The target was a heavy-metal-binding protein from Flavobacterium croceum, or possibly one domain of it. The site in question took in two stretches of strand, a loop and part of a helix, and the binder was a nanobody of 121 residues. Every structure and outcome here came from computer prediction, and binding was never measured.

Target sequence: MSFKKLFSICILASLISCLGYSPTPYFTRLAEEQKCDNPPTQVDLYFEGEPTNFSYTKIGIIEVKGGYTDKDDVVINSMKQEAIKRCCNAIIGIKKMYSTEQMGILFDSKNQEKYQAVVYYGIAVQKK

Starting nanobody: QVQLVESGGGLVQAGGSLRLSCAASGFTFSTDYRYWYRQAPGKEREWVAAINTGIPYTRYADSVKGRFTISRDNAKNTVYLQMNSLKPEDTAVYYCNVYESRGILESRRYWGQGTQVTVSA

Folding the sequences together gives this model.
Amino acid sequence: MSFKKLFSICILASLISCLGYSPTPYFTRLAEEQKCDNPPTQVDLYFEGEPTNFSYTKIGIIEVKGGYTDKDDVVINSMKQEAIKRCCNAIIGIKKMYSTEQMGILFDSKNQEKYQAVVYYGIAVQKK
Amino acid sequence: QVQLVESGGGLVQAGGSLRLSCAASGFTFSTDYRYWYRQAPGKEREWVAAINTGIPYTRYADSVKGRFTISRDNAKNTVYLQMNSLKPEDTAVYYCNVYESRGILESRRYWGQGTQVTVSA
């Protein structure tokens, strides 16, 4: 394998990692599944206690736990993408939490590092 | 001990401006979402504005949109309500409010003591 091919492979892998990362959402369905022919382009966010002045159908619950260094925006974007996949244009009752997680140390599994993961929860809805 | 302290209320003539402050302290869990509510004499407490201190989102009640601006200073753990073009209808006790989220089914709501805003005709 030439130096040019090895260099190109490393660059491509870096770009894919940077462009593709998103923490995995958990989705709990609350309504009958429907085909999504026209997914929304935007998702409105409504936090816990914020009034919703619109009628809506509850589609499901989204929970996203961030990784070691994930900030709010990364976790929220994952929530939005999951809502879009489920044909939802809003997420209501959003709350932020922290979860104490353990990160394994490659050389010593008994001395794991603890960190606080950002966790977001919300109810994905379709505005009527 | 959880504390929310509002300040900046007072008496002002219609068309005037006031800036309210809400300083927060003593929270153990997430409190990134901050609210302003108000309660006029003889009326139910109503939501006015919201800000998230962790992401760039703000929202306003229709009755204040365009006149009020909510903002934050994260270093001071303080949110502000800039109130412009004040009307006698804006006369109320203004309250700062947060939810402290402790789990999916466990949130606790905290209120400040309130600050009086009086707008004379």

Numbering ran sequentially along each chain, without an antibody scheme. On the target, one strand supplied L45, Y46 and F47, leading into the acidic loop of E48, G49, E50 and P51. Another strand ran from I94 through K95, K96 and M97 to Y98, and the helix contributed D72, D73 and I76. Each mutant carried one change to the nanobody and was compared with the running best, initially the starting design.

The first mutant, Y99->K in CDR3, brought a large decrease in predicted affinity. The tyrosine had rested against the target's E48 and G49, whereas the lysine mutant could not be placed reliably. A positive charge might have seemed suited to an acidic loop, but a flat ring was probably the better cover for the backbone around a glycine.

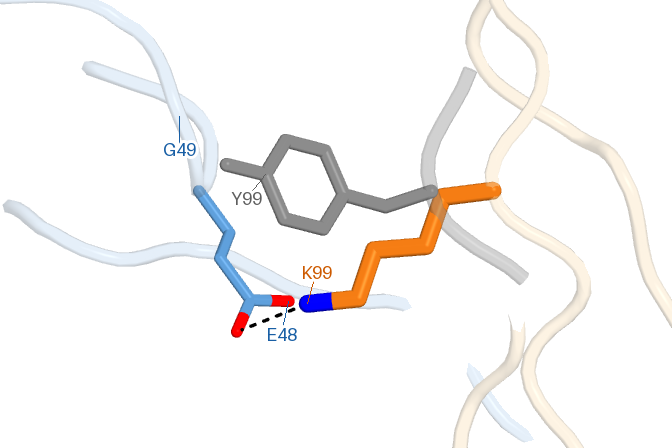
Y99->K beside the target's E48 and G49, with the old side chain in gray, the new one in orange and target residues in blue. In every panel, a dashed line is a polar contact in that particular model; a bond that most other predictions lack is treated as absent in the text.

With G103->D, also in CDR3, predicted affinity held about steady. Both residues hydrogen-bonded to the target's K95 through their own backbone, a contact that needed no particular side chain. The carboxylate found no salt bridge, and although the nanobody's Y57 picked up the target's F47, the change was not kept.

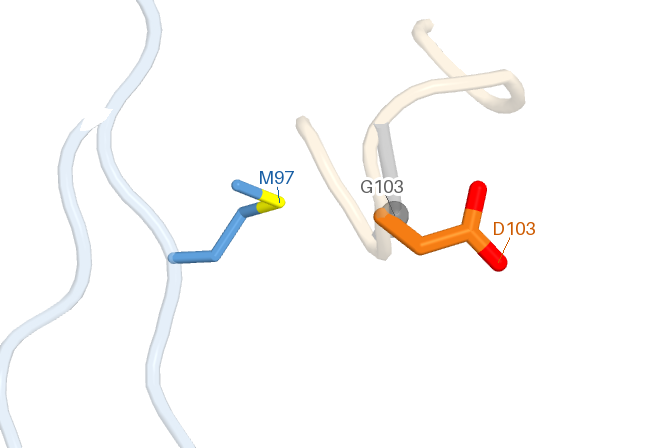
G103->D, shown with the target's M97.

S101->D sharply decreased predicted affinity. This CDR3 serine had hydrogen-bonded to the target's E48 and lain against its K95, and with aspartate no dependable complex emerged. The position may have needed a small hydrogen-bond donor, and aspartate was both larger and unable to donate.

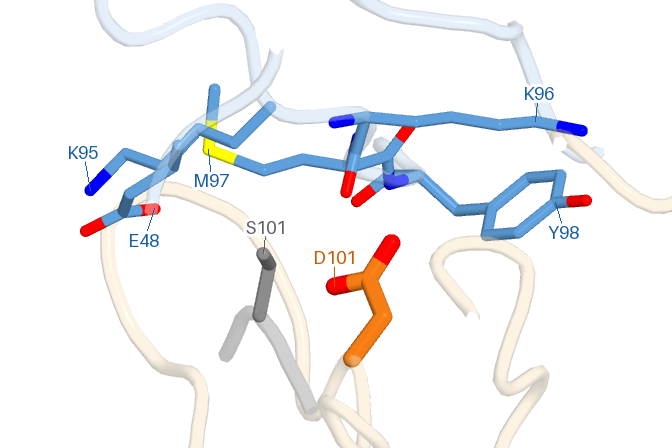
S101->D among the target's E48, K95, K96, M97 and Y98.

In CDR2, N52->I left predicted affinity essentially unchanged. Isoleucine leaned on the target's F47 just as asparagine had. Nearby, the nanobody's Y33 gained contacts with the target's K95 and K96, while its S30 and Y57 let go of K96 and L45, respectively. The gains and losses perhaps cancelled, and asparagine stayed.

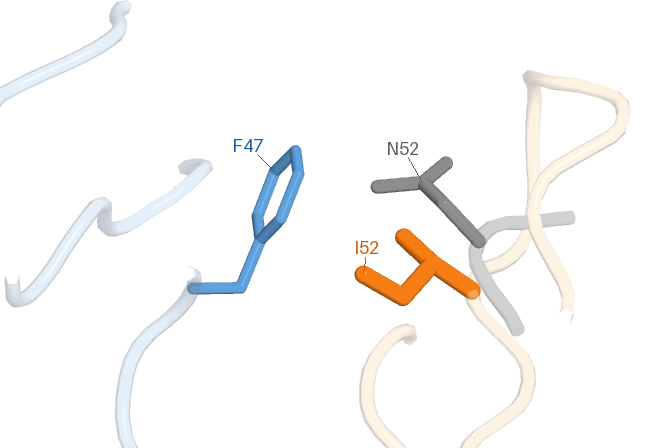
N52->I next to the target's F47.

Next came S101->Q, and predicted affinity decreased steeply. In place of the serine's contacts with the target's E48 and K95, there was no trustworthy binding arrangement. Glutamine was neutral and could donate a hydrogen bond, so its failure suggested that size mattered here as well as chemistry.

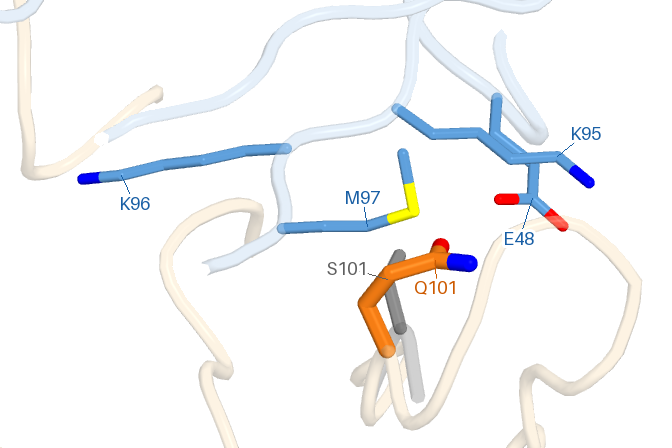
S101->Q with the target's E48, K95, K96 and M97.

Reversing a charge in CDR1 with D32->K caused a large decrease in predicted affinity. The aspartate had sat close to the like-charged D72 of the target, but had also formed a salt bridge with its K96. The lysine mutant had no well-defined position on the target. Trading that bridge for two neighboring positive charges probably cost more than relief near D72 could repay.

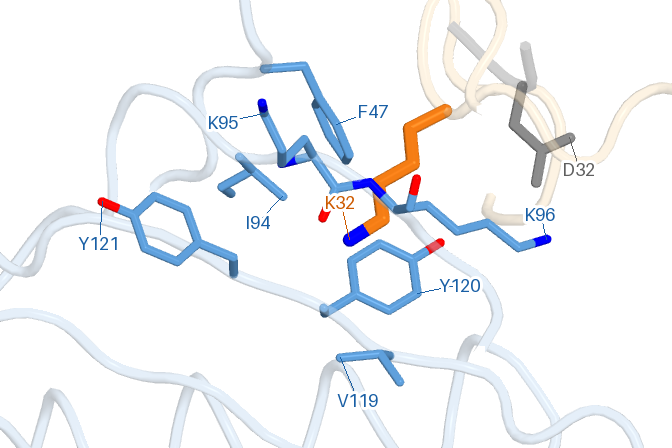
D32->K, laid onto the earlier design's pose, with target residues including F47, I94, K95 and K96.

Predicted affinity decreased with R59->S in CDR2. Arginine had stretched along the target's Y46 and E50 and made a salt bridge with the latter, while serine left the docking uncertain. The short, neutral side chain presumably lacked both the reach and the charge for this spot.

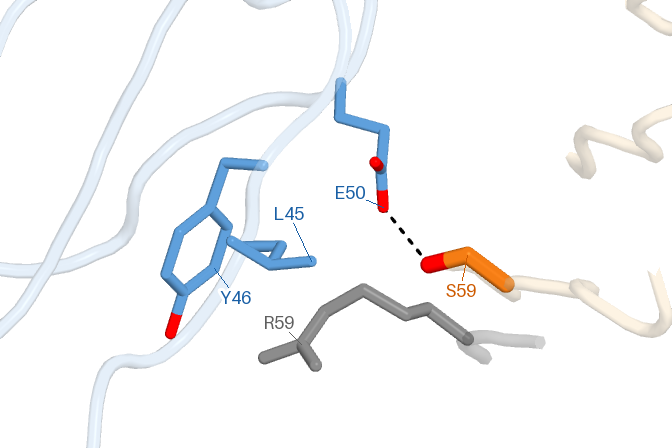
R59->S near the target's L45, Y46 and E50.

Y33->F, in CDR1, produced a large increase in predicted affinity. Tyrosine had touched the target's F47 and hydrogen-bonded to its E50. Phenylalanine gave up that bond, kept F47, and added the target's E48, I94, K95 and K96. Without a hydroxyl to satisfy, the ring could apparently settle between the two strands, where even the charged residues offered hydrocarbon stems. The nanobody's Y57 now bonded to E50, while its G103 and S107 lost their bonds to K95. This mutant became the running best.

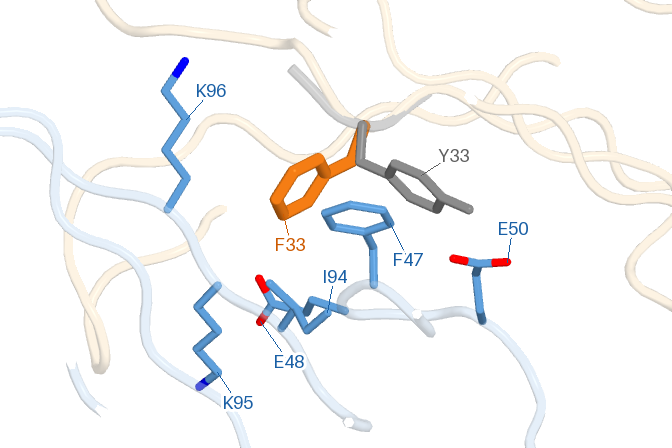
Y33->F among the target's F47, E48, E50, I94, K95 and K96.

On that background, Y99->N decreased predicted affinity heavily. The ring's contact with the target's E48 and G49 gave way to a complex that could not be modelled with confidence. Like lysine before it, asparagine offered no broad face, which strengthened the case for an aromatic residue against this loop.

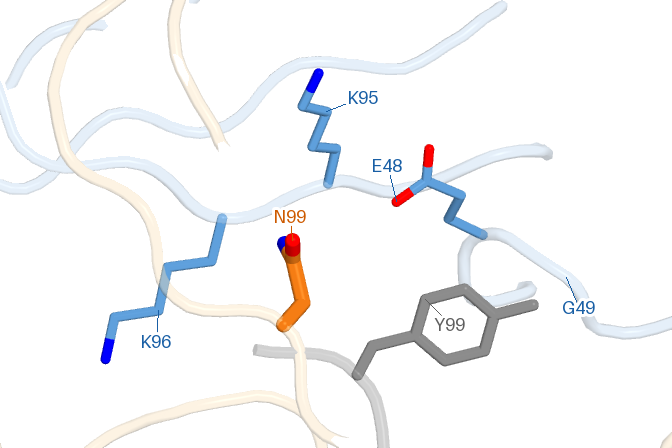
Y99->N with the target's E48, G49, K95 and K96.

A large decrease in predicted affinity followed S101->A. In the running best, the serine lay against the target's K96, whereas alanine touched K95. The nanobody's Y35 also lost packing against the target's E48, and its R59 lost a bond to the backbone of P51. These shifts did not fully explain so big an effect, but smallness alone seemed insufficient, and the hydroxyl probably mattered too.

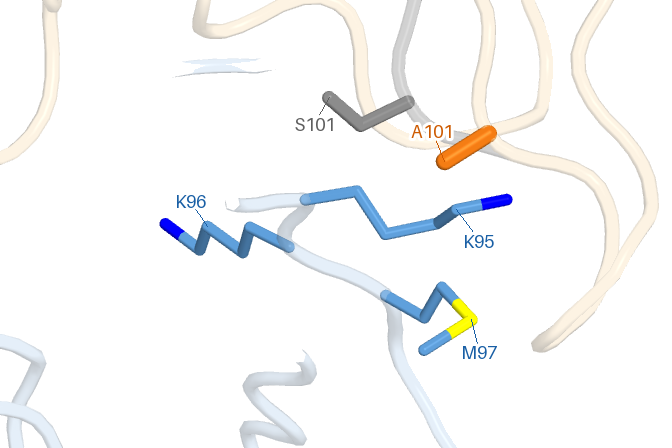
S101->A beside the target's K95, K96 and M97.

Further along CDR3, I104->S greatly decreased predicted affinity. The backbone hydrogen bond to the target's K95 survived, but isoleucine's packing against the target's M97 and Y121 vanished. The nanobody's L105 moved in on Y121, apparently without making up for the lost hydrophobic cover.

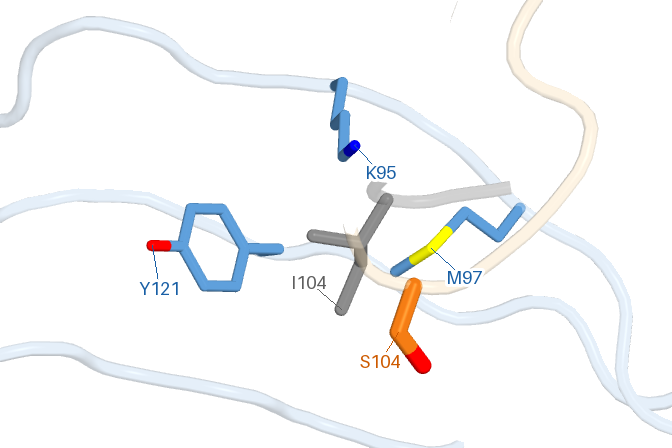
I104->S with the target's K95, M97 and Y121.

For R59->G, the decrease in predicted affinity was again large. By now the arginine hydrogen-bonded to the backbone of the target's P51, besides contacting Y46 and forming its salt bridge with E50. Glycine had no side chain for any of this, and no credible complex was found.

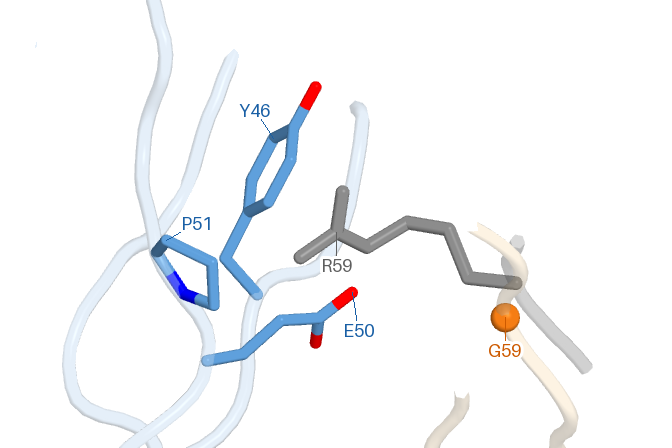
R59->G near the target's Y46, E50 and P51.

Enlarging the CDR1 ring with F33->W led to a steep decrease in predicted affinity. Phenylalanine had fitted among the target's F47, E48, I94, K95 and K96, but the tryptophan mutant had no convincing fit. Taken with the original tyrosine, this suggested a snug space that favored a plain ring over anything bulkier or more polar.

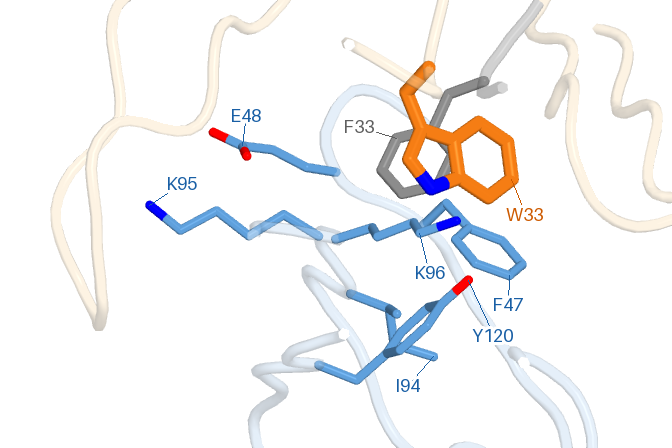
F33->W among the target's F47, E48, I94, K95, K96 and Y120.

R59->H also decreased predicted affinity by a wide margin. Histidine still touched the target's Y46 and E50, but a hydrogen bond replaced the salt bridge, and the bond to P51 disappeared. The nanobody's F33 and Y35 also lost some packing on the acidic loop. Serine, glycine and histidine all lacked arginine's length and dependable positive charge, the likely requirements here.

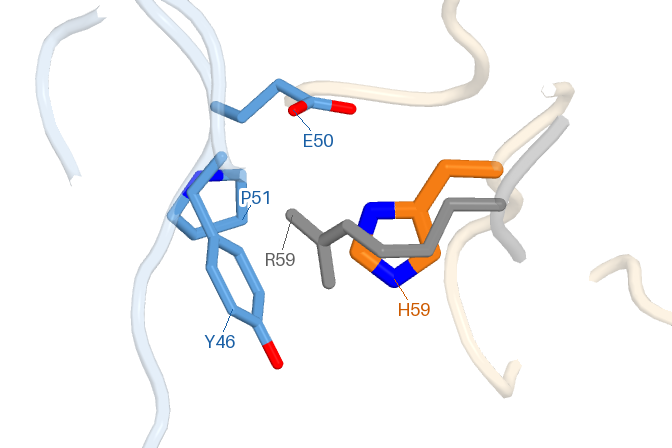
R59->H with the target's Y46, E50 and P51.

With G54->S in CDR2, predicted affinity increased. Glycine had made no lasting contact with the target, whereas serine rested against D72 on the target's helix. A small polar side chain plausibly filled a gap beside that carboxylate, and it may also have steadied the loop. This mutant, carrying both F33 and S54, became the running best.

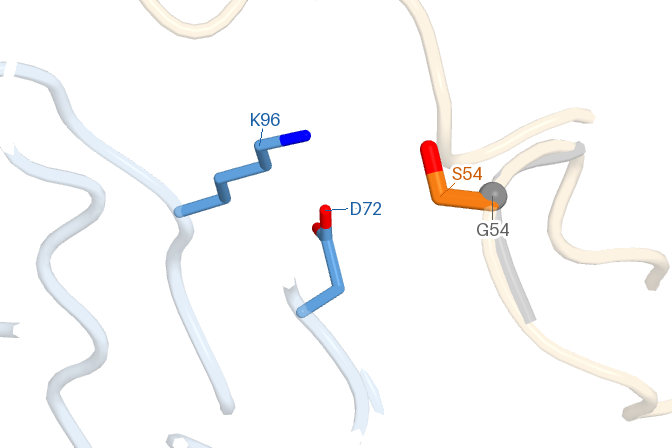
G54->S beside the target's D72 and K96.

Next door, I55->V gave a large decrease in predicted affinity. Isoleucine had spanned the target's F47, D72, D73 and I76, while valine, one carbon shorter, kept only D72 and I76. New hydrogen bonds appeared elsewhere, including one from the nanobody's S54 to the target's K96, but they seemingly could not replace a side chain bridging strand and helix.

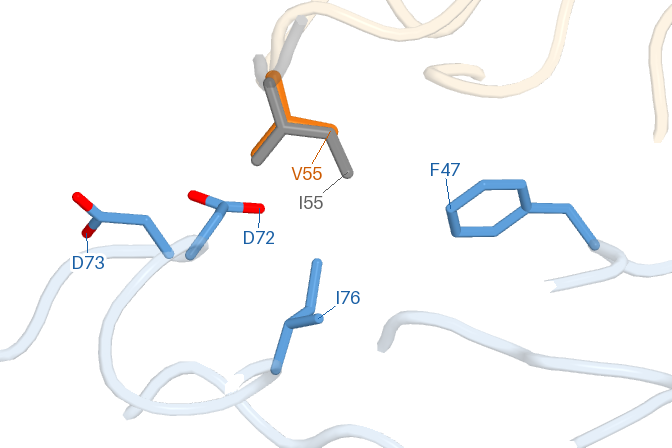
I55->V among the target's F47, D72, D73 and I76.

Predicted affinity decreased sharply with Y57->L in CDR2. Tyrosine had lain against the target's L45, F47 and E50, hydrogen-bonding to both E50 and the backbone of L45. Leucine retained only F47, and the nanobody's I55 lost hold of that same residue. Hydrophobicity alone was apparently too little where a ring had also supplied polar bonds.

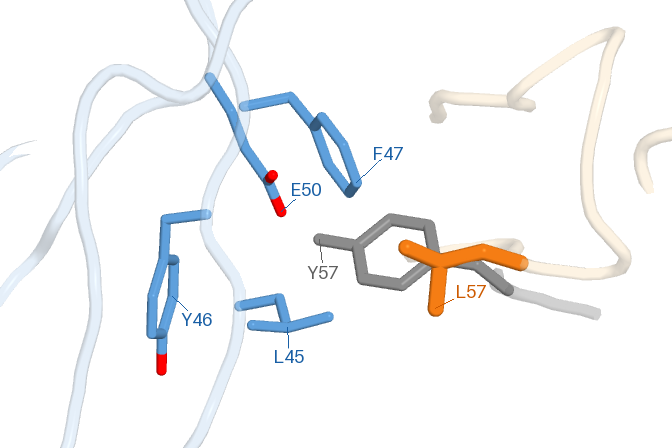
Y57->L with the target's L45, Y46, F47 and E50.

The best design overall therefore carried Y33->F and G54->S. Its predicted affinity showed a large increase over the start, and its interface was modelled with confidence.

Final nanobody: QVQLVESGGGLVQAGGSLRLSCAASGFTFSTDFRYWYRQAPGKEREWVAAINTSIPYTRYADSVKGRFTISRDNAKNTVYLQMNSLKPEDTAVYYCNVYESRGILESRRYWGQGTQVTVSA

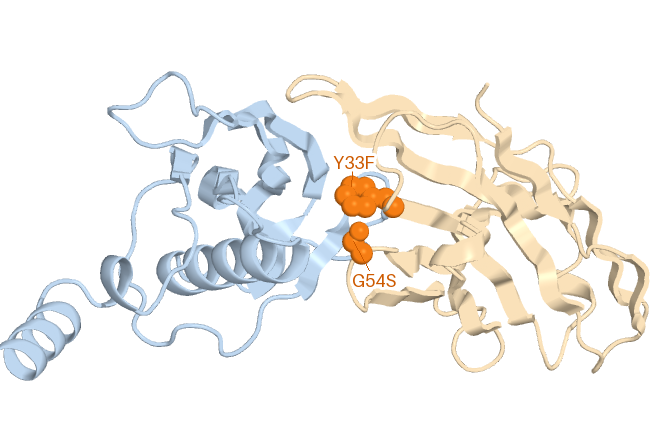
The whole final complex, with the target in pale blue, the nanobody in pale orange and the side chains that differ from the start as orange spheres.

In the end, the predictions favored a nanobody that covered the target's F47 and its surroundings with closely fitted side chains. That meant phenylalanine at 33 between the strands, isoleucine at 55 reaching across to the helix, and tyrosine at 57 for both packing and hydrogen bonds. Tyrosine at 99 covered the target's E48 and G49, and isoleucine at 104 covered its M97. The preferred charges were aspartate at 32 facing the target's K96 and arginine at 59 facing its E50, while small serines suited 54 and 101.

The nanobody's positions 52 and 103 each tolerated the one change tried, without benefit. Elsewhere, the predictions argued against a bulkier or more polar ring at 33, trimming the side chains at 55 or 104, removing the rings at 57 or 99, replacing the serine at 101, and breaking either salt bridge.